Scientist: The target is a CARD domain-containing protein: MGSVSTDSERAGAAQLVSAQSAPAPQSAVVRFVDDHRAELIQRVTLVEPIADALKHLIQDEAYSNIRAARTSQEKMRVLYQALHSGGPVLKAAFYTALYQKEPHLVQHLGAV

The starting minibinder has 94 residues: NEEESEEEEEEEKARLKFSFIIFKEAIEALKEYAKRSPDADEEIIEEYEKLLRENSRLYREFERADPEDYEDIYERLQDLIARLMRVIQEFASQ

The predicted pose of the binder on its target:
């Protein structure tokens, strides 16, 4: 039987765990970068200029893999792997480079 | 028409406000990283702090600006972004 057990106890435990072990509030820059991953992968075309701006903040292997990828979408997927590993600081630097190279895209996505 | 124009101005204002908020947080994150790095340089930290002050000053100008001035505000914000990128690259090359 794939049915669930008692729902109220699991819901209560999930709330308590979430409240007690909730992650630190994410900054708006980290949320922007994470929340728009799919659209940025599809729309960003100036991926190599962005990667060049970040060259000294990412591993040499990641940079080389970005340059070697054949499509902008694949370059962005490799870049996002580096962003995940690099955490909030690299995401802030990425946002800065992205805004510099693709300001209209960032402005469009930033409207909520 | 008048209603459509007002909606476009409100959207532009929201986008510009969002840009200032995220840019401030980006500078703060980068400054804190630089402060904790063994390669930290007081000159670089001062550049981040200067950018934070300039972003705050421009934001206050934006808050008082008429929508016809928003393009100028965007251009000046883009100048700050370019300056931030130079500071990032200068720090990374140390």
């Amino acid at each position: 039987m794939g049915s669930v057990s008692t729902d109220s106890e699991r819901a209560g435990a999930a709330q308590l765990v979430s409240a007690q072990s909730a992650p630190a509030p994410q900054s708006a820059v980290v949320r922007f970068v994470d929340d728009h991953r799919a659209e940025l992968i599809q729309r960003v075309t100036l991926v190599e200029p962005i990667a060049d701006a970040l060259k000294h903040l990412i591993q040499d292997e990641a940079y080389s893999n970005i340059r070697a990828a054949r499509t902008s979408q694949e370059k962005m997927r490799v870049l996002y792997q580096a962003l995940h590993s690099g955490g909030p600081v690299l995401k802030a630097a990425f946002y800065t480079a992205l805004y510099q190279k693709e300001p209209h895209l960032v402005q469009h996505l930033g409207a909520v | 028409n008048e209603e459509e124009s007002e909606e476009e101005e409100e959207e532009e204002k929201a986008r510009l406000k969002f840009s200032f908020i995220i840019f401030k947080e980006a500078i703060e994150a980068l400054k804190e990283y630089a402060k904790r790095s063994p390669d930290a340089d007081e000159e670089i930290i001062e550049e981040y702090e200067k950018l934070l002050r300039e972003n705050s000053r421009l934001y206050r100008e934006f808050e008082r600006a008429d929508p016809e001035d928003y393009e100028d505000i965007y251009e000046r914000l883009q100048d700050l972004i370019a300056r931030l990128m130079r500071v990032i690259q200068e720090f990374a090359s140390q």

Where do they meet?

Colleague: The binder's first and third helices lie against a mostly helical target surface, around Ala28, Ala53 and the stretch from Val89 to Ala111. Every structure and outcome here is a computed prediction, not a measurement. Each design edits the best so far, the parent.

Scientist: Take F18A+F23V+E25R in the first helix. Phe18 rests on target Phe32 and Gly110, Phe23 grazes Tyr95, and Glu25 meets Ser27 and hydrogen-bonds to Ala28's backbone. Is this bad news for binding?

Colleague: Yes, predicted binding is far worse. The binder shifts, its Ala18 moves to target Gln107, and its Arg25 lacks the backbone bond. No single edit can be blamed.

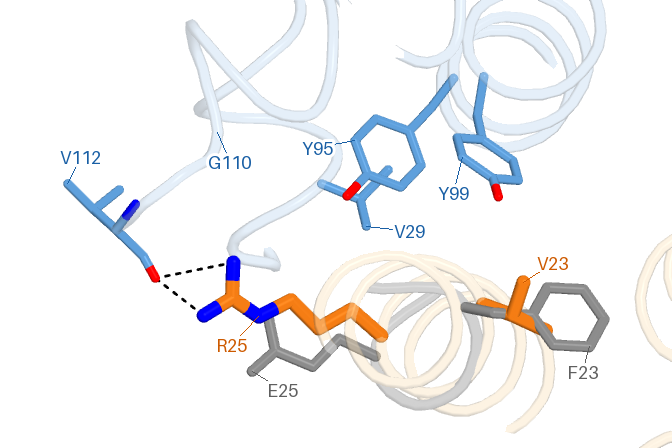
E25R and F23V near target Val29, Tyr95 and Tyr99, overlaid on the new pose, with old side chains gray, new ones orange and target residues blue. In every panel, a dashed line is a polar contact in that particular model; the text follows the consensus of the predictions, so the two can differ.

Scientist: Binder Arg15 touches target Gln107 and Ala111, Ser19 hydrogen-bonds to Tyr99, and the binder's third-helix Ala92 meets His56 and Leu57. Would R15Y+S19Q+A92L lose grip?

Colleague: Yes, its predicted grip loosens greatly. No reliable pose emerges, so I can't describe new contacts. Larger side chains at 19 and 92 might crowd the interface.

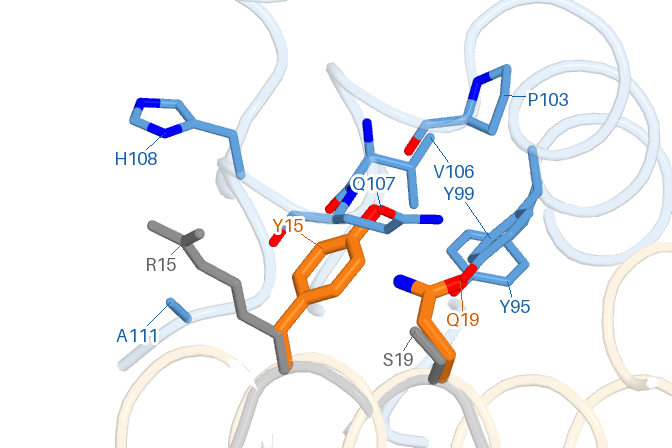
R15Y and S19Q placed on the parent's pose, near target Tyr99, Gln107 and Ala111.

Scientist: First-helix Tyr33 leans on target Val89. Is Y33L a help, a hindrance or neither?

Colleague: A large hindrance, as modelled. Leucine still reaches Val89, so the contacts don't explain the drop.

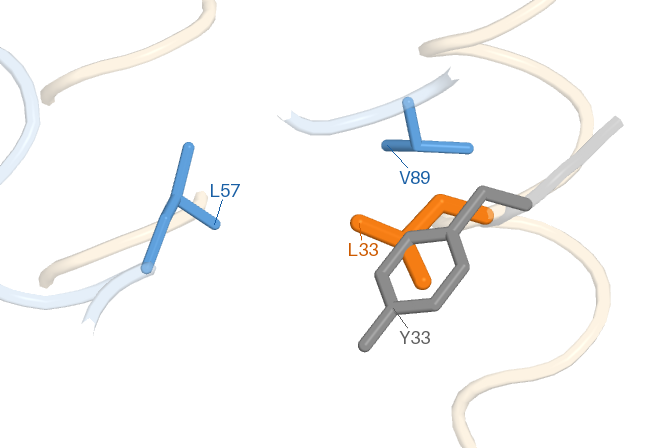
Y33L beside target Leu57 and Val89.

Scientist: E25I replaces just the glutamate bonded to target Ala28's backbone. Favourable or unfavourable?

Colleague: Strongly unfavourable in the prediction, with no trustworthy placement of the binder. Isoleucine's side chain cannot hydrogen-bond, so an anchor is probably lost.

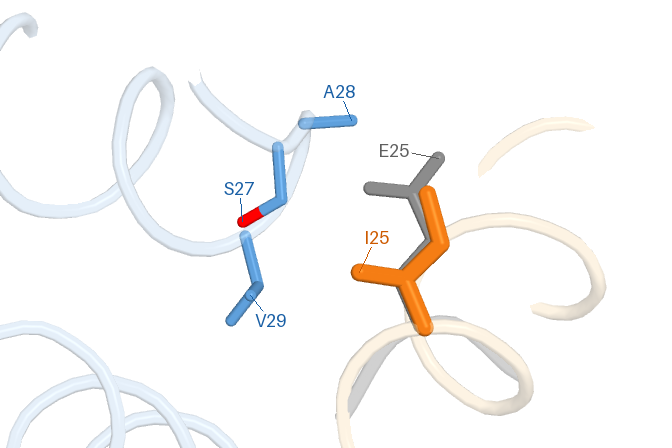
E25I placed on the parent's pose, beside target Ser27, Ala28 and Val29.

Scientist: In the third helix, Leu77 skims target Tyr99, Ile81 contacts Tyr99 and Gln100, and Met85 nestles among Ala53, Thr96, Ala97 and Gln100. How would you classify L77T+I81G+M85D?

Colleague: Very detrimental to predicted affinity. Gly81's backbone bonds to target Gln100, but Asp85 hardly engages, and binder Ser19 loses its hydrogen bond. Stripping away nonpolar bulk while adding charge is a plausible cause.

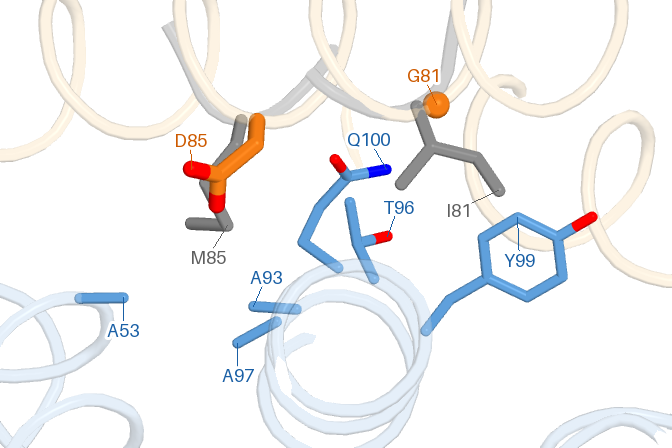
M85D and I81G near target Ala53, Thr96, Tyr99 and Gln100.

Scientist: I'm thinking about A82N, where the alanine only brushes target Gln100. Worth it?

Colleague: Probably, yes; a gain in binding is predicted. Asparagine hydrogen-bonds to Gln100, apparently supplying the reach and polar group that alanine lacks. This design becomes the parent.

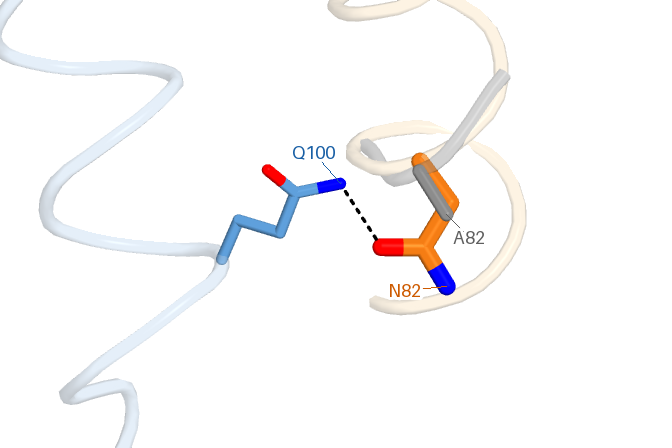
A82N beside target Gln100.

Scientist: In this parent, Arg15 contacts target Gln107 and bonds to His108's backbone, third-helix Tyr74 touches Gln107, and Met85 keeps its pocket. Is R15H+Y74H+M85Q bad news?

Colleague: Yes, computed binding falls steeply. His74 keeps target Gln107, but His15 meets only Ala111, and Gln85 only Gln100. Vacating the pocket may matter, though the edits aren't separated.

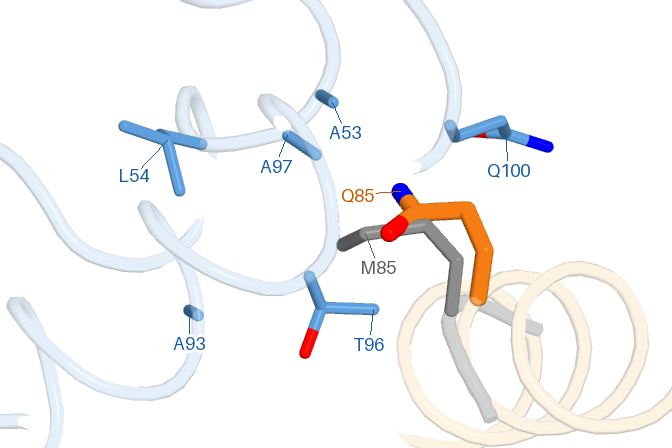
M85Q with target Ala53, Thr96, Ala97 and Gln100.

Scientist: M85L puts leucine in that methionine's place between target Ala53 and Ala97. Would it lose grip?

Colleague: Yes, the modelled grip loosens. Leucine touches the same residues, while binder Arg15 stops packing against target His108. Methionine's longer, unbranched chain may simply fit better.

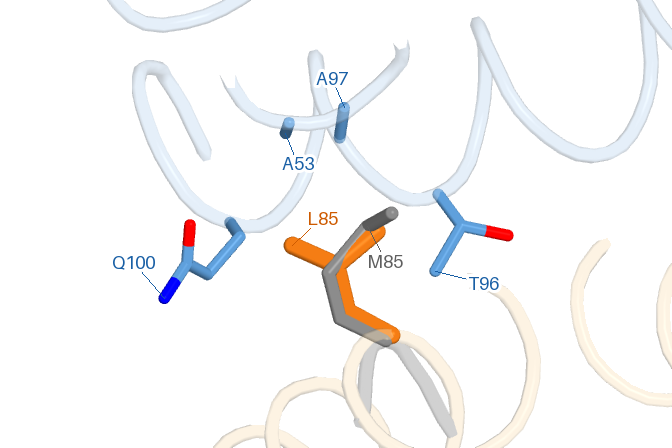
M85L overlaid on the new pose, among target Ala53, Thr96, Ala97 and Gln100.

Scientist: Binder Ile22 sits against target Ala28, Val29 and Tyr95, Ala29 scarcely reaches Val89, and Tyr74 meets Gln107. Your verdict on I22L+A29I+Y74F?

Colleague: A help to predicted binding. Leu22 adds target Phe32, Ile29 covers target Pro88, Val89 and Ala92, and Phe74 spreads across Tyr99, Pro103, His104 and Gln107. Binder Glu25 also gains a bond to target Val29's backbone. Broader nonpolar packing is the likely reason, though the credit can't be divided. All three edits join Asn82 in the new parent.

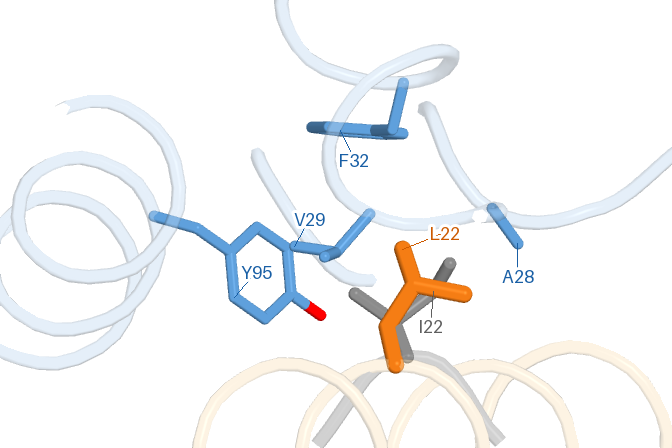
I22L among target Ala28, Val29, Phe32 and Tyr95.

Scientist: In the first helix, Leu16 grazes target Gln107, Ala26 faces target Ala92, and Tyr33 rests on Val89. Is L16P+A26Q+Y33M favourable?

Colleague: Highly unfavourable, as computed. Gln26 bonds to target Thr96 and Ala92's backbone, and Met33 keeps Val89, but binder Ser19 leaves Tyr99 and Glu25 loses its Val29 bond. Proline may distort the helix, or glutamine may crowd it.

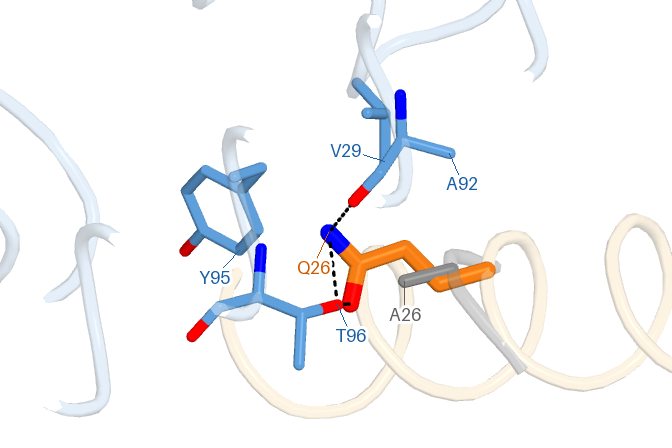
A26Q among target Val29, Ala92, Tyr95 and Thr96.

Scientist: Binder Leu30 also touches target Ala92. Is L30K enhancing, neutral or detrimental?

Colleague: Detrimental to expected affinity. Lysine forms a salt bridge with target Asp7, but in a different pose. The original nonpolar spot probably suits a charge poorly.

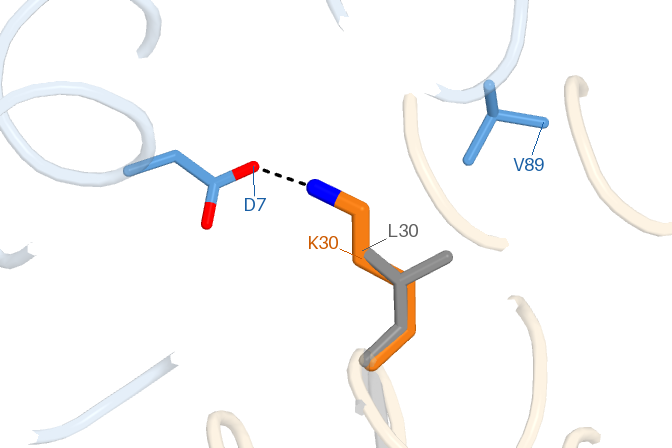
L30K overlaid on the new pose, with target Asp7 and Val89.

Scientist: What about F18V, trimming the side chain on target Phe32 and Gly110? Worth it?

Colleague: Not for binding; little change is expected. Valine keeps Gly110 and gives up Phe32, suggesting the ring is dispensable. The parent stays.

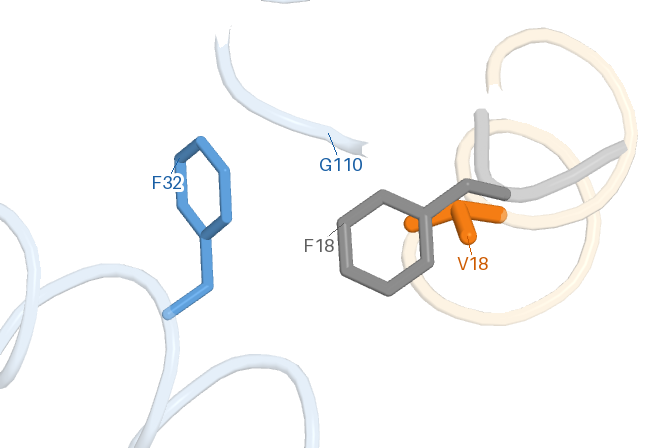
F18V beside target Phe32 and Gly110.

Scientist: Binder Glu12 skims target Gln107, Arg36 has no consistent partner, and third-helix Leu84 lies on target Thr96. Is E12K+R36S+L84T bad news?

Colleague: Neither good nor bad in the prediction. Thr84 retains Thr96, and the other new residues make no lasting target contact, which may explain the tolerance. None is kept.

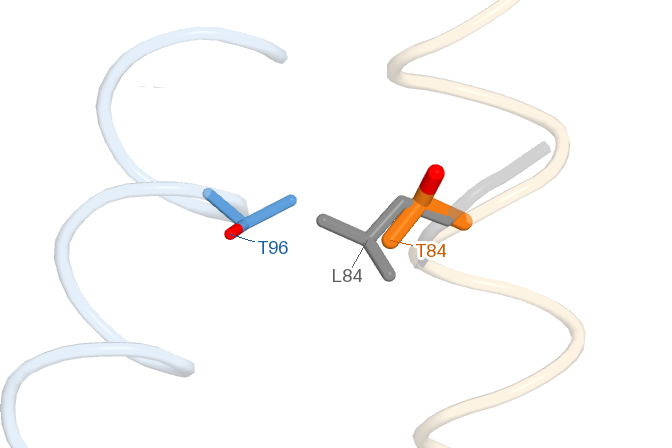
L84T beside target Thr96.

Scientist: Y33E replaces the ring on target Val89 with an acid. Would the binder lose grip?

Colleague: No, its predicted grip stays about the same, and the parent stands. Glutamate still touches Val89, as leucine does in the much poorer Y33L design. Perhaps binder Ile29 now covers that patch, but the contacts don't settle it.

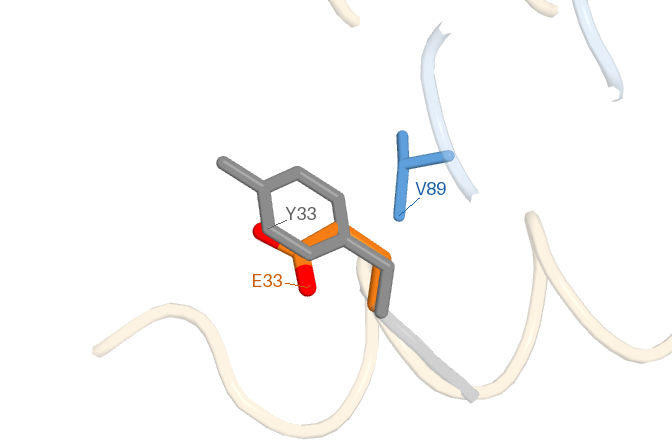
Y33E beside target Val89.

Scientist: Binder Phe23 makes only glancing contact with target Tyr95. Does F23N help or hinder?

Colleague: Neither, really, as modelled. Asparagine hydrogen-bonds to Tyr95, and binder Ala26 settles against that ring too. The bond may only repay the cost of shedding water. It isn't carried forward.

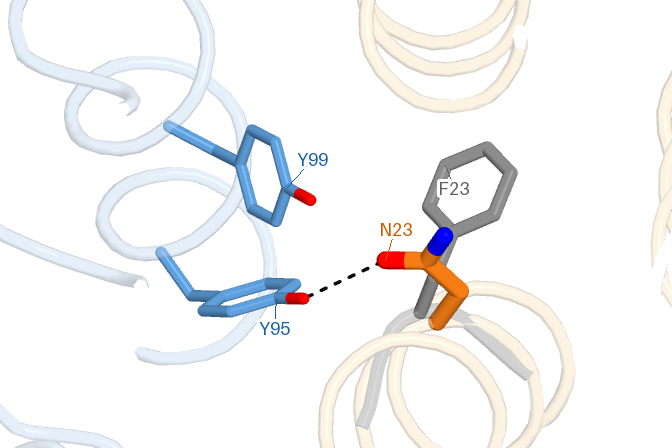
F23N near target Tyr95 and Tyr99.

Scientist: Binder Arg15 lies on target Gln107 and Ala111, Tyr33 on Val89, and binder Asp39, in a loop, has no stable contact. Is R15Q+Y33E+D39R favourable or unfavourable?

Colleague: Neither; the prediction looks neutral, so the parent remains. Gln15 and Glu33 keep the same partners and Arg39 gains none, suggesting position 15 needs no positive charge.

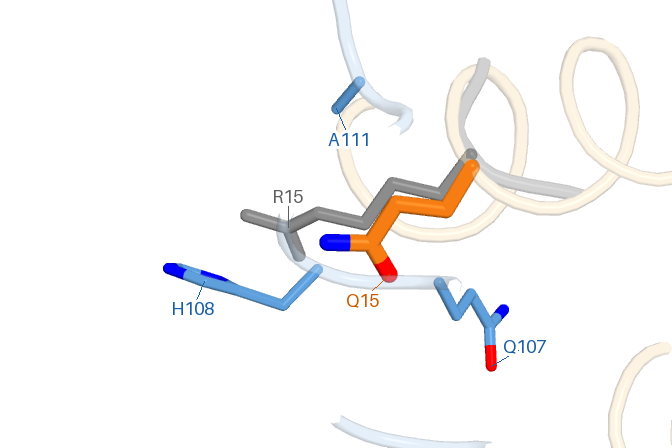
R15Q near target Gln107, His108 and Ala111.

Scientist: Classify F18Y+A26I+M85F. Binder Phe18 contacts target Phe32 and Gly110, Ala26 meets target Ala92, and Met85 fills the pocket by target Ala53.

Colleague: Severely detrimental to computed affinity. Tyr18 and Phe85 keep their partners, and Ile26 adds target Val29 and Tyr95. Yet binder Ile88 loses target Ala93, and binder Gln89 loses its bond to Ala53's backbone. The combined bulk may wedge the surfaces apart.

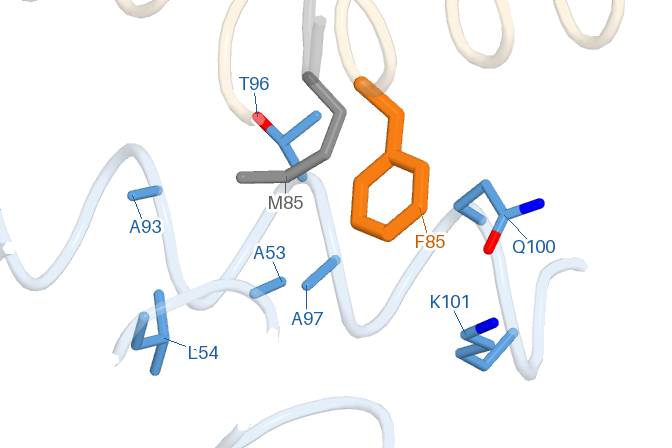
M85F among target Ala53, Thr96, Ala97 and Gln100.

Scientist: Binder Leu22 sits among target Ala28, Val29, Phe32 and Tyr95. Is L22K worth it?

Colleague: Not for binding; no real change is expected. Lysine keeps those contacts, presumably through its carbon chain, and bonds to target Gly110's backbone. Binder Phe18 loses its packing, possibly cancelling any gain.

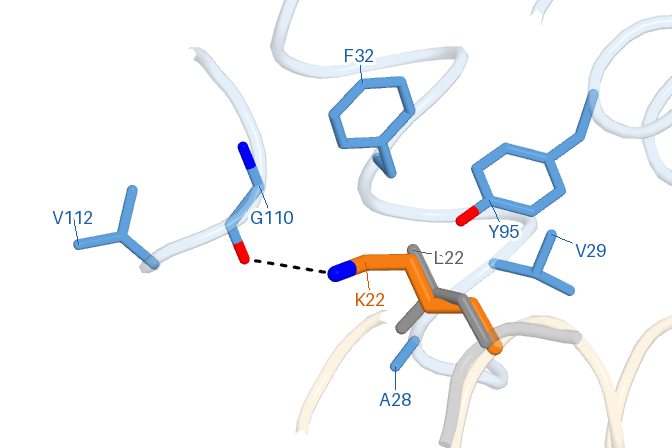
L22K with target Ala28, Val29, Phe32, Tyr95 and Gly110.

Scientist: Which design is best overall?

Colleague: The one carrying I22L+A29I+Y74F+A82N, predicted to bind far better than the start: NEEESEEEEEEEKARLKFSFILFKEAIEILKEYAKRSPDADEEIIEEYEKLLRENSRLYREFERADPEDYEDIFERLQDLINRLMRVIQEFASQ

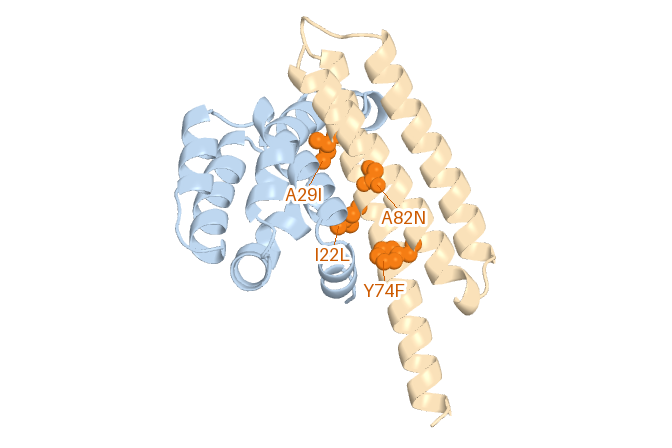
The final complex, with the target pale blue, the binder pale orange and side chains changed from the start as orange spheres.

Scientist: So what does this target want from a binder?

Colleague: The predictions favour well-fitted nonpolar side chains supported by hydrogen bonds. On the first helix, that means Leu22 against target Phe32 and Tyr95, Ile29 over Pro88 and Val89, and Leu30 on target Ala92. Binder Glu25 holds the backbone of target Ala28 and Val29, and Ser19 bonds to Tyr99. On the third helix, they favour Phe74 near target Pro103, Asn82 bonded to Gln100, and flexible Met85 in the Ala53 pocket, flanked by binder Ile81 and Ile88. The gain from Leu22, Ile29 and Phe74 is established only as a group.

Binder positions 15, 18, 22, 23 and 84 tolerate certain replacements, while 33 gives mixed results. The predictions argue against isoleucine at 25, lysine at 30 and even leucine at 85. Less certainly, since these edits come in combinations, they discourage proline at 16, bulk at 26, and polar or aromatic residues at 85. A new hydrogen bond or salt bridge is no guarantee of better predicted binding, especially when it disturbs existing contacts.